Redesigning a Minibinder Against a Class I Holin

The surface covered by the binder was a largely hydrophobic patch on a class I holin from Cereibacter sphaeroides, formed by a short stretch of helix and the loops beside it. The binder was an 88-residue protein of helices and strands. All structures and effects on binding described here were computed predictions, not measurements.

Target sequence: MTNRKQSNWSSSKRKVTAAYRKNRDIVRNRDQGICVRCFMLTGRIVLASDCDHLQNVNSGGTDDLSNLWMLCKDCHRSKTQRESNGLIGFDPIIDYDTGWPIPEMDWKQVISERNREYFKPKSFSL

Starting binder sequence: MASNKATQNLFKFMMKLPEFAALFNKGVVEGDLVNGTVRFKTDKYDIELEFEDGWLIRAKVNGKEIEFQREDGSPLSMEELREIIESR

This is the structural model for those sequences.
Amino acid sequence: MTNRKQSNWSSSKRKVTAAYRKNRDIVRNRDQGICVRCFMLTGRIVLASDCDHLQNVNSGGTDDLSNLWMLCKDCHRSKTQRESNGLIGFDPIIDYDTGWPIPEMDWKQVISERNREYFKPKSFSL
Amino acid sequence: MASNKATQNLFKFMMKLPEFAALFNKGVVEGDLVNGTVRFKTDKYDIELEFEDGWLIRAKVNGKEIEFQREDGSPLSMEELREIIESR
């Protein structure tokens, strides 16, 4: 099947809109350049490497701020690999105190709260 | 090592400082994990944060170590942290 549009144009030069690039830059600042998942689950500061779609585009995910977050290399890789195998979620992070997997959070809700906080008018700043 | 919530409260406060927020976007730290001491200054504060493998283990403001959790391990509130930091 060779006449699929160059939506196979998944090459780095595909038509990434200025609106998407703006949203990615907003998300990097919103999430302070660190992996949201690692921070929320553990408090560990791990540098982000990717602006990830919470719901991937192939499954109907959008470029909206409600669907974008910053992930580190390992979190992004584990999510992407599981999705390529038809799975959802991440490889678990183990709690170093208990030895048990840390439960995932409702990441859509986490992103929603971060958007709300990021766009609040500043009434007091320290 | 600080508790997850205590670290989040301190980091949330620090993230409101533009000098702090820019550090992690500029690639001033090595690899995927933060190690060693990150130091920055604002007009009011000289802040030093020590990390070990991405874990915050110590924080100083204007040369004085700050506590961001109580003796029982519970985190200080954002208001309590603000008071401590502003008193430095």

The binder's first helix lay against target Phe39 through Gly43, while its second helix and strand region met the loop around target Ile45. Each trial mutated the baseline, the best design up to that point, and was ranked against it. Mutated residues always belonged to the binder.

Trial 1 changed Met1 to Gln, Phe24 to His and Arg82 to Lys. Met1 had touched target Tyr96, Arg82 had met target Leu126, and Phe24, in the second helix, had rested on target Ile34, Ile45 and Leu47. The variant ranked far worse and had no reliable pose. A polar histidine probably suited those three aliphatic side chains poorly, although the mutations could not be separated.

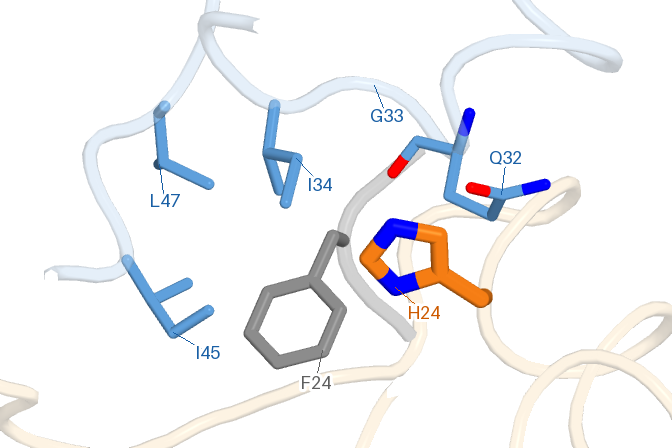
Phe24 to His, overlaid on the earlier pose near target Ile34, Ile45 and Leu47, with the old side chain gray, the new one orange and target residues blue. The close-ups each come from a single predicted structure, whose polar contacts are dashed; a bond that most other predictions lack is treated as absent in the text.

Trial 2 combined Phe24 to Val, Phe51 to Leu and Glu86 to Pro. Both phenylalanines had contacted target Ile45, while Glu86 had no regular partner. The design ranked worse, its placement uncertain. Smaller hydrophobic residues may have left the patch underfilled, or proline may have disturbed the last helix.

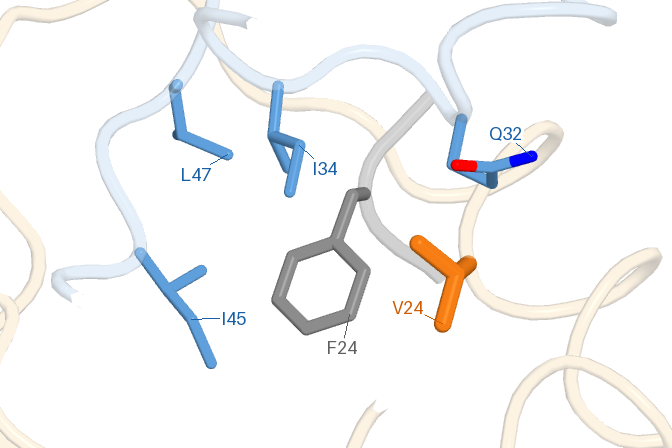
Phe24 to Val beside target Ile34, Ile45 and Leu47.

In trial 3, Gln8 to Arg accompanied Leu33 to Phe and Trp55 to Glu. Gln8 had lain against target Phe39 and hydrogen-bonded to its backbone and that of Met40. Leu33 had grazed target Ile45, and Trp55, on the third strand, had covered target Thr42 and Arg44. The result ranked far worse, without a dependable pose. Losing either the glutamine's hydrogen bonds or the broad indole ring could have been responsible.

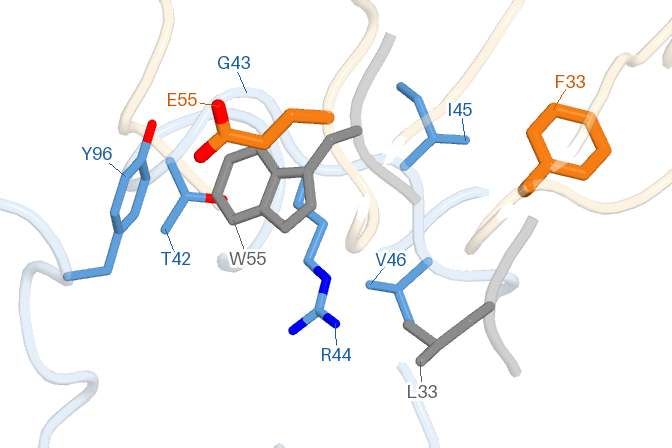
Leu33 to Phe and Trp55 to Glu, overlaid on the earlier pose near target Thr42, Arg44 and Ile45.

Trial 4 introduced Asn4 to Lys, Leu17 to Tyr and Ala21 to Lys. Asn4, in the first helix, had touched target Thr42 and hydrogen-bonded to the backbone of target Leu41 and Gly43. Leu17 had brushed target Leu126, and Ala21 had no steady contact. This design ranked better and became the baseline. Lys4 lay against target Leu41 and Thr42, the other new residues held no partners, and binder Phe13 lost its contact with target Leu126. Packing by lysine's long hydrocarbon stem may have outweighed the lost hydrogen bonds, but it was not tested alone.

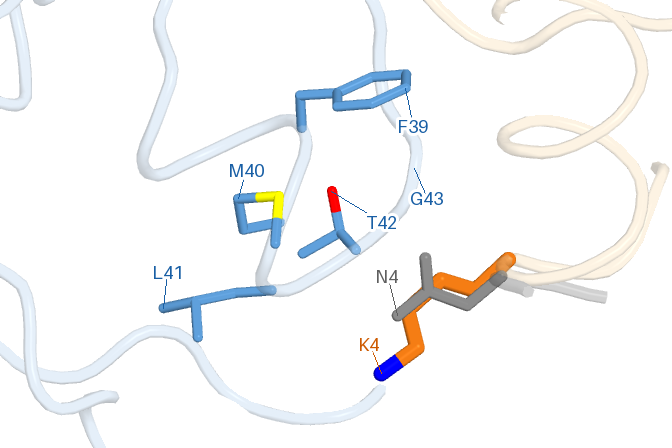
Asn4 to Lys beside target Leu41, Thr42 and Gly43.

Trial 5 made the mutations Lys21 to Arg, Asp32 to Pro and Gly54 to Leu. Only Gly54, in a loop, had engaged the target, through a backbone hydrogen bond to Ile45. The variant ranked far worse and could not be placed with confidence. Proline might have distorted the third helix, or branched leucine might have crowded the backbone pairing.

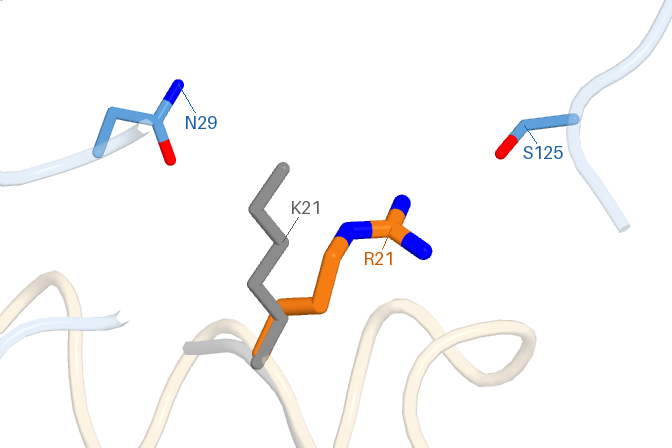
Lys21 to Arg, overlaid on the earlier pose near target Asn29 and Ser125.

Trial 6 joined Gln8 to Arg with Lys16 to Phe and Lys21 to Ala. Neither lysine had a stable contact, whereas Gln8 still bonded to the backbone of target Phe39 and Met40. The ranking was far worse, with no trustworthy pose. Suspicion fell on the longer, charged arginine, which probably could not reproduce the amide's geometry.

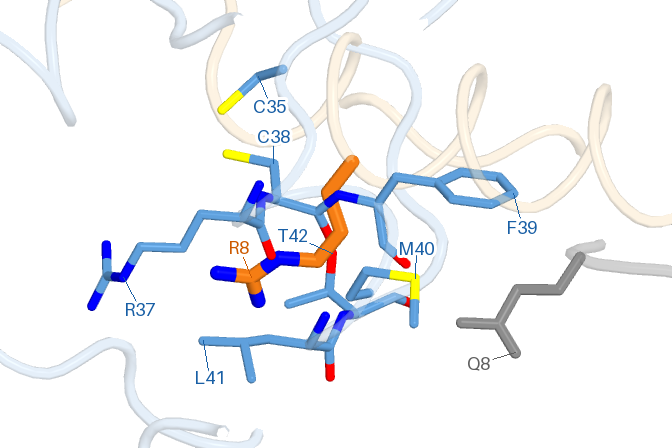
Gln8 to Arg, overlaid on the earlier pose near target Phe39 and Met40.

Trial 7 paired Gln8 to Met with Lys21 to Thr, again replacing the partner of target Phe39 and Met40 along with a noncontacting residue. It ranked far worse and yielded no convincing complex. Methionine resembles glutamine in size but cannot donate a side-chain hydrogen bond, suggesting that filling the space was not enough.

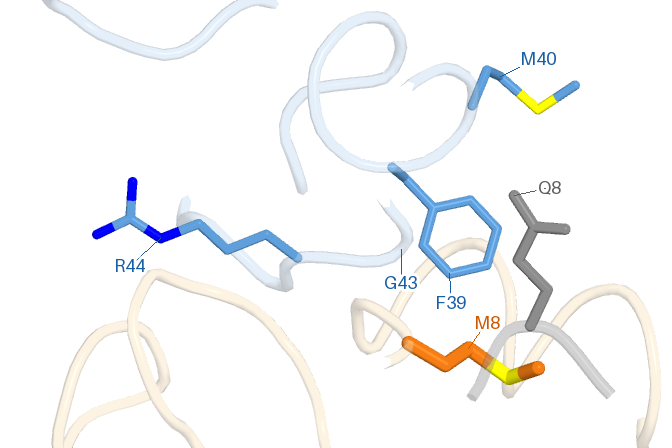
Gln8 to Met, overlaid on the earlier pose near target Phe39 and Met40.

Trial 8 changed Lys12 to Arg, Glu30 to Lys and Gly54 to Ser. Lys12 had no regular partner, Glu30 in the third helix had skimmed target Leu47, and Gly54 had paired with the backbone of target Ile45. The design ranked better, and all three mutations were carried forward. The pose shifted: Lys30 rested on target Leu47, and Ser54 kept the backbone bond while adding contact with target Arg44. Arg12 found no steady partner. Either added contact may have helped, and serine was apparently small enough to preserve the pairing.

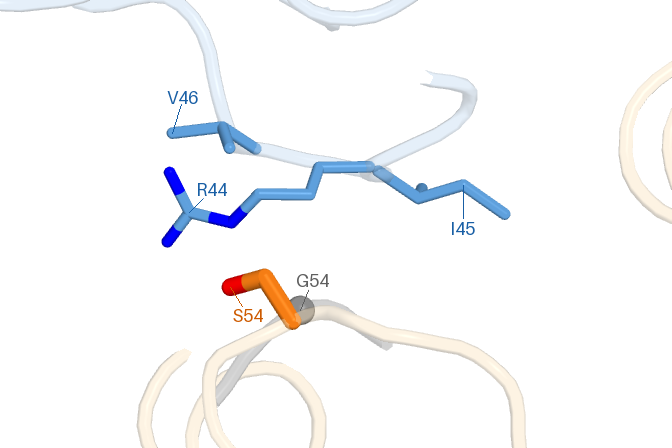
Gly54 to Ser beside target Arg44, Ile45 and Val46.

Trial 9 combined Gln8 to Arg with Lys16 to Arg. Gln8 now contacted target Phe39 and bonded to its backbone alone, while Lys16 remained free. This pair ranked far worse, leaving the pose unresolved. Because the mutation at position 16 was conservative, losing the glutamine was the likelier cause.

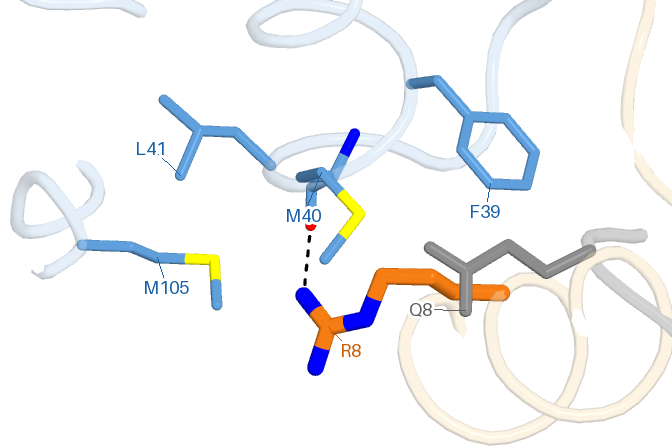
Gln8 to Arg near target Phe39, Met40 and Leu41.

In trial 10, Lys21 to Ser came with Val29 to Met. Lys21 had no lasting contact, and Val29, in the third helix, had just reached target Leu47. The variant ranked worse. Met29 settled against that leucine, but binder Lys30 lost its hold on it, and Ser21 stayed free. One contact seemed to have displaced another, though this did not fully explain the decline.

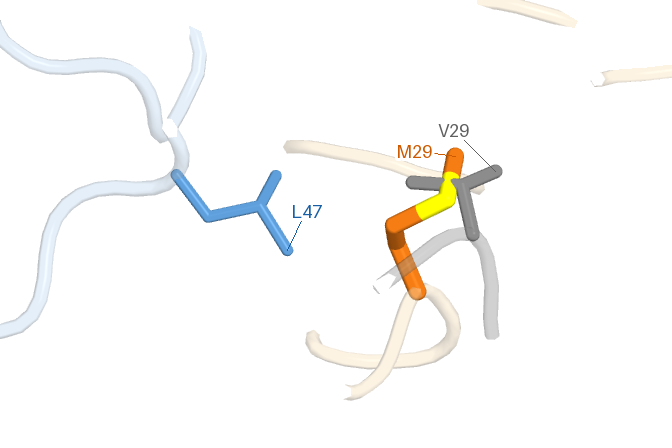
Val29 to Met beside target Leu47.

Trial 11 tested Lys4 to Tyr and Leu33 to Ile. Lys4 had lain along target Leu41 and Thr42, and Leu33 by now sat against target Ile45 and Leu47. The design ranked far worse, with no reliable placement. A rigid ring may have fitted less well than flexible lysine, or isoleucine's branching near the backbone may have upset the third helix's packing.

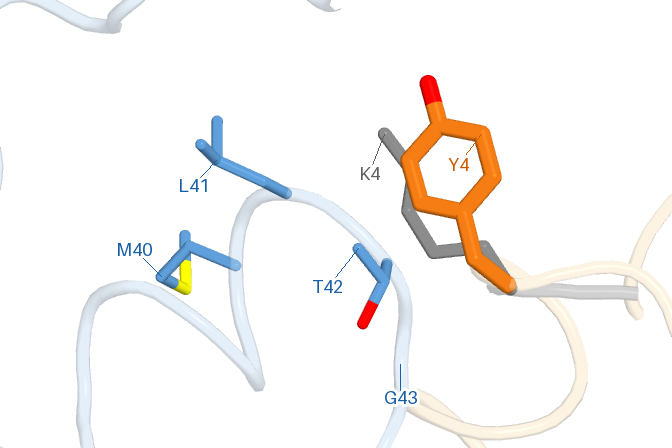
Lys4 to Tyr near target Leu41 and Thr42.

Trial 12 changed two neighbors in the first helix, Arg12 to Trp and Phe13 to Val, neither of which had a steady target contact. The variant ranked better and became the baseline. Trp12 lay against target Gln32 and Phe39, while Val13 made no regular contact. The indole plausibly extended the covered surface around the target's aromatic ring, although a contribution from valine could not be excluded.

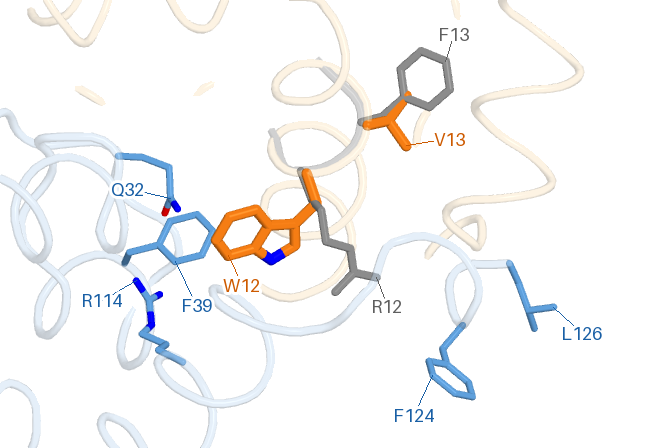
Arg12 to Trp and Phe13 to Val, with target Gln32, Phe39 and Leu126.

Trial 13 brought together Lys4 to Trp, Asn25 to Tyr and Leu56 to Glu. Lys4 had contacted target Leu41 and Thr42, Asn25 had grazed target Asn29, and Leu56 had no consistent partner. It ranked far worse and gave no dependable pose. Another bulky ring at position 4, or a new charge on the third strand, might have been poorly tolerated.

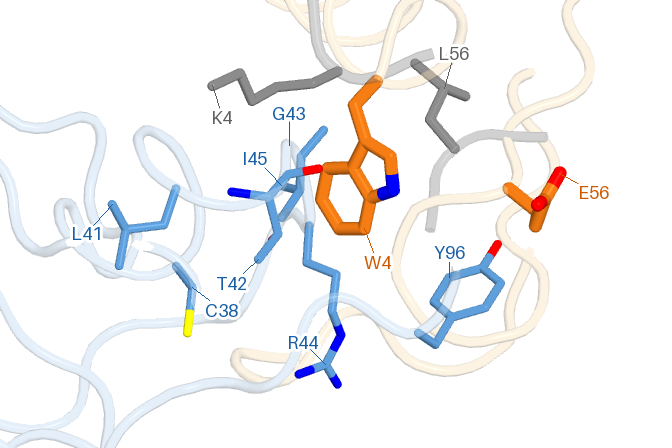
Lys4 to Trp and Leu56 to Glu, overlaid on the earlier pose near target Leu41, Thr42 and Tyr96.

Trial 14 made the mutations Gln8 to Arg, Phe11 to Met and Leu33 to Pro. Gln8 had bonded to target Phe39, Phe11 had nestled among target Gln32, Ile34, Phe39 and Ile45, and Leu33 had met target Ile45 and Leu47. The design ranked far worse, its position uncertain. Losing an amide, removing a central ring and putting proline in a helix were all plausible causes.

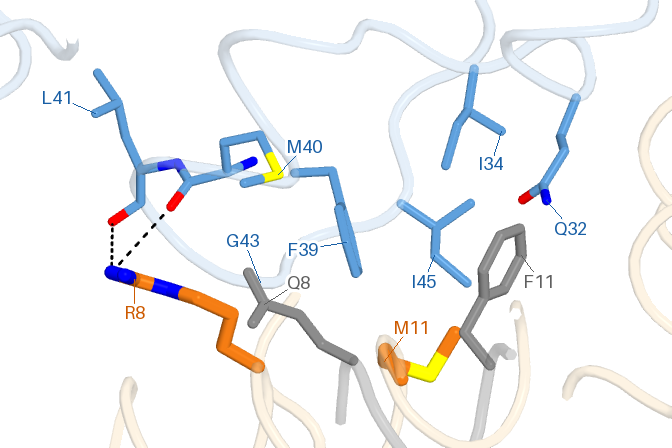
Phe11 to Met and Gln8 to Arg near target Ile34, Phe39 and Ile45.

Trial 15 combined Lys4 to Pro, Lys44 to Asp and Trp55 to Lys. Lys4 had rested on target Leu41 and Thr42, binder Lys44 had been free, and Trp55 had spanned target Thr42, Arg44 and Tyr96. The outcome ranked far worse, with no credible pose. Proline probably lacked the reach of Lys4, and lysine at position 55 would have traded a flat surface for a positive charge near the target's arginine.

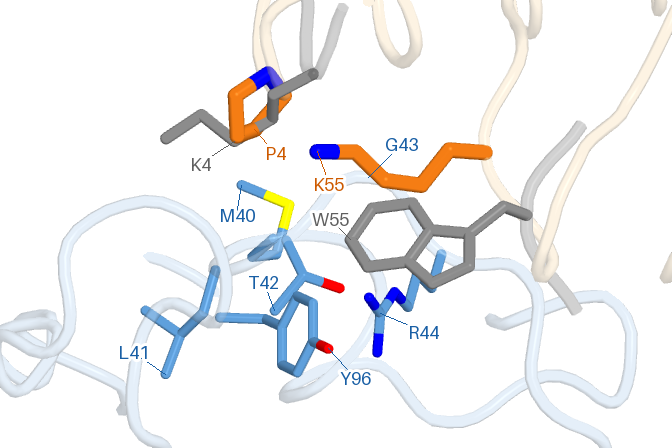
Lys4 to Pro and Trp55 to Lys near target Thr42, Arg44 and Tyr96.

Trial 16 changed Phe11 to Ile, Asn25 to Leu and Leu56 to His. Phe11 had contacted target Gln32, Ile34, Phe39 and Ile45, Asn25 had brushed target Asn29, and Leu56 had no steady partner. The variant ranked far worse and could not be placed reliably. Isoleucine was perhaps too short to bridge the ring's partners, though the other mutations may have contributed.

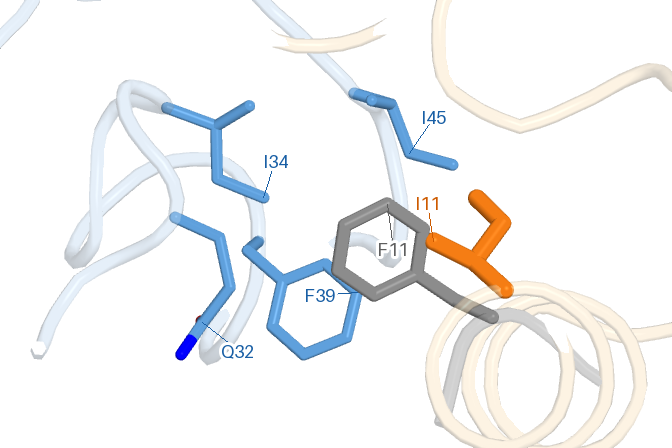
Phe11 to Ile, overlaid on the earlier pose near target Gln32, Ile34, Phe39 and Ile45.

The best design came from trial 12 and retained the mutations of trials 4 and 8. It ranked far better than the start and had a confidently predicted interface.

Final binder sequence: MASKKATQNLFWVMMKYPEFKALFNKGVVKGDLVNGTVRFKTDKYDIELEFEDSWLIRAKVNGKEIEFQREDGSPLSMEELREIIESR

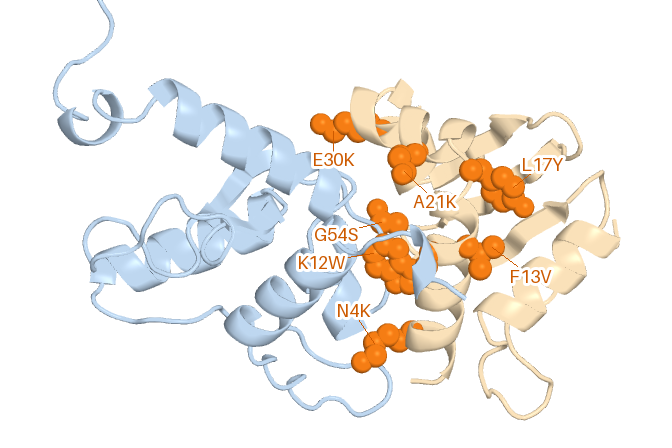
The final complex, with the target pale blue, the binder pale orange and side chains differing from the start as orange spheres.

The predictions favored covering target Ile34, Phe39, Ile45 and Leu47 with well-fitted hydrophobic side chains: phenylalanines at binder positions 11, 24 and 51, and leucine at 33. Around these, Trp12 and Met15 covered target Gln32, Trp55 spanned target Thr42, Arg44 and Tyr96, and flexible lysines at 4 and 30 lay against target leucines. The favored polar contacts were Gln8's hydrogen bond to the backbone of target Phe39, the backbone pairing of a small residue at 54 with target Ile45, and a salt bridge from Asp53 to target Arg44.

The predictions argued against replacing Gln8, shrinking the central aromatic residues, putting a charge at 55 or an aromatic ring at 4, and introducing proline into helices. Since every trial changed several residues, these preferences remained inferences, with the need for glutamine at position 8 the most consistently supported.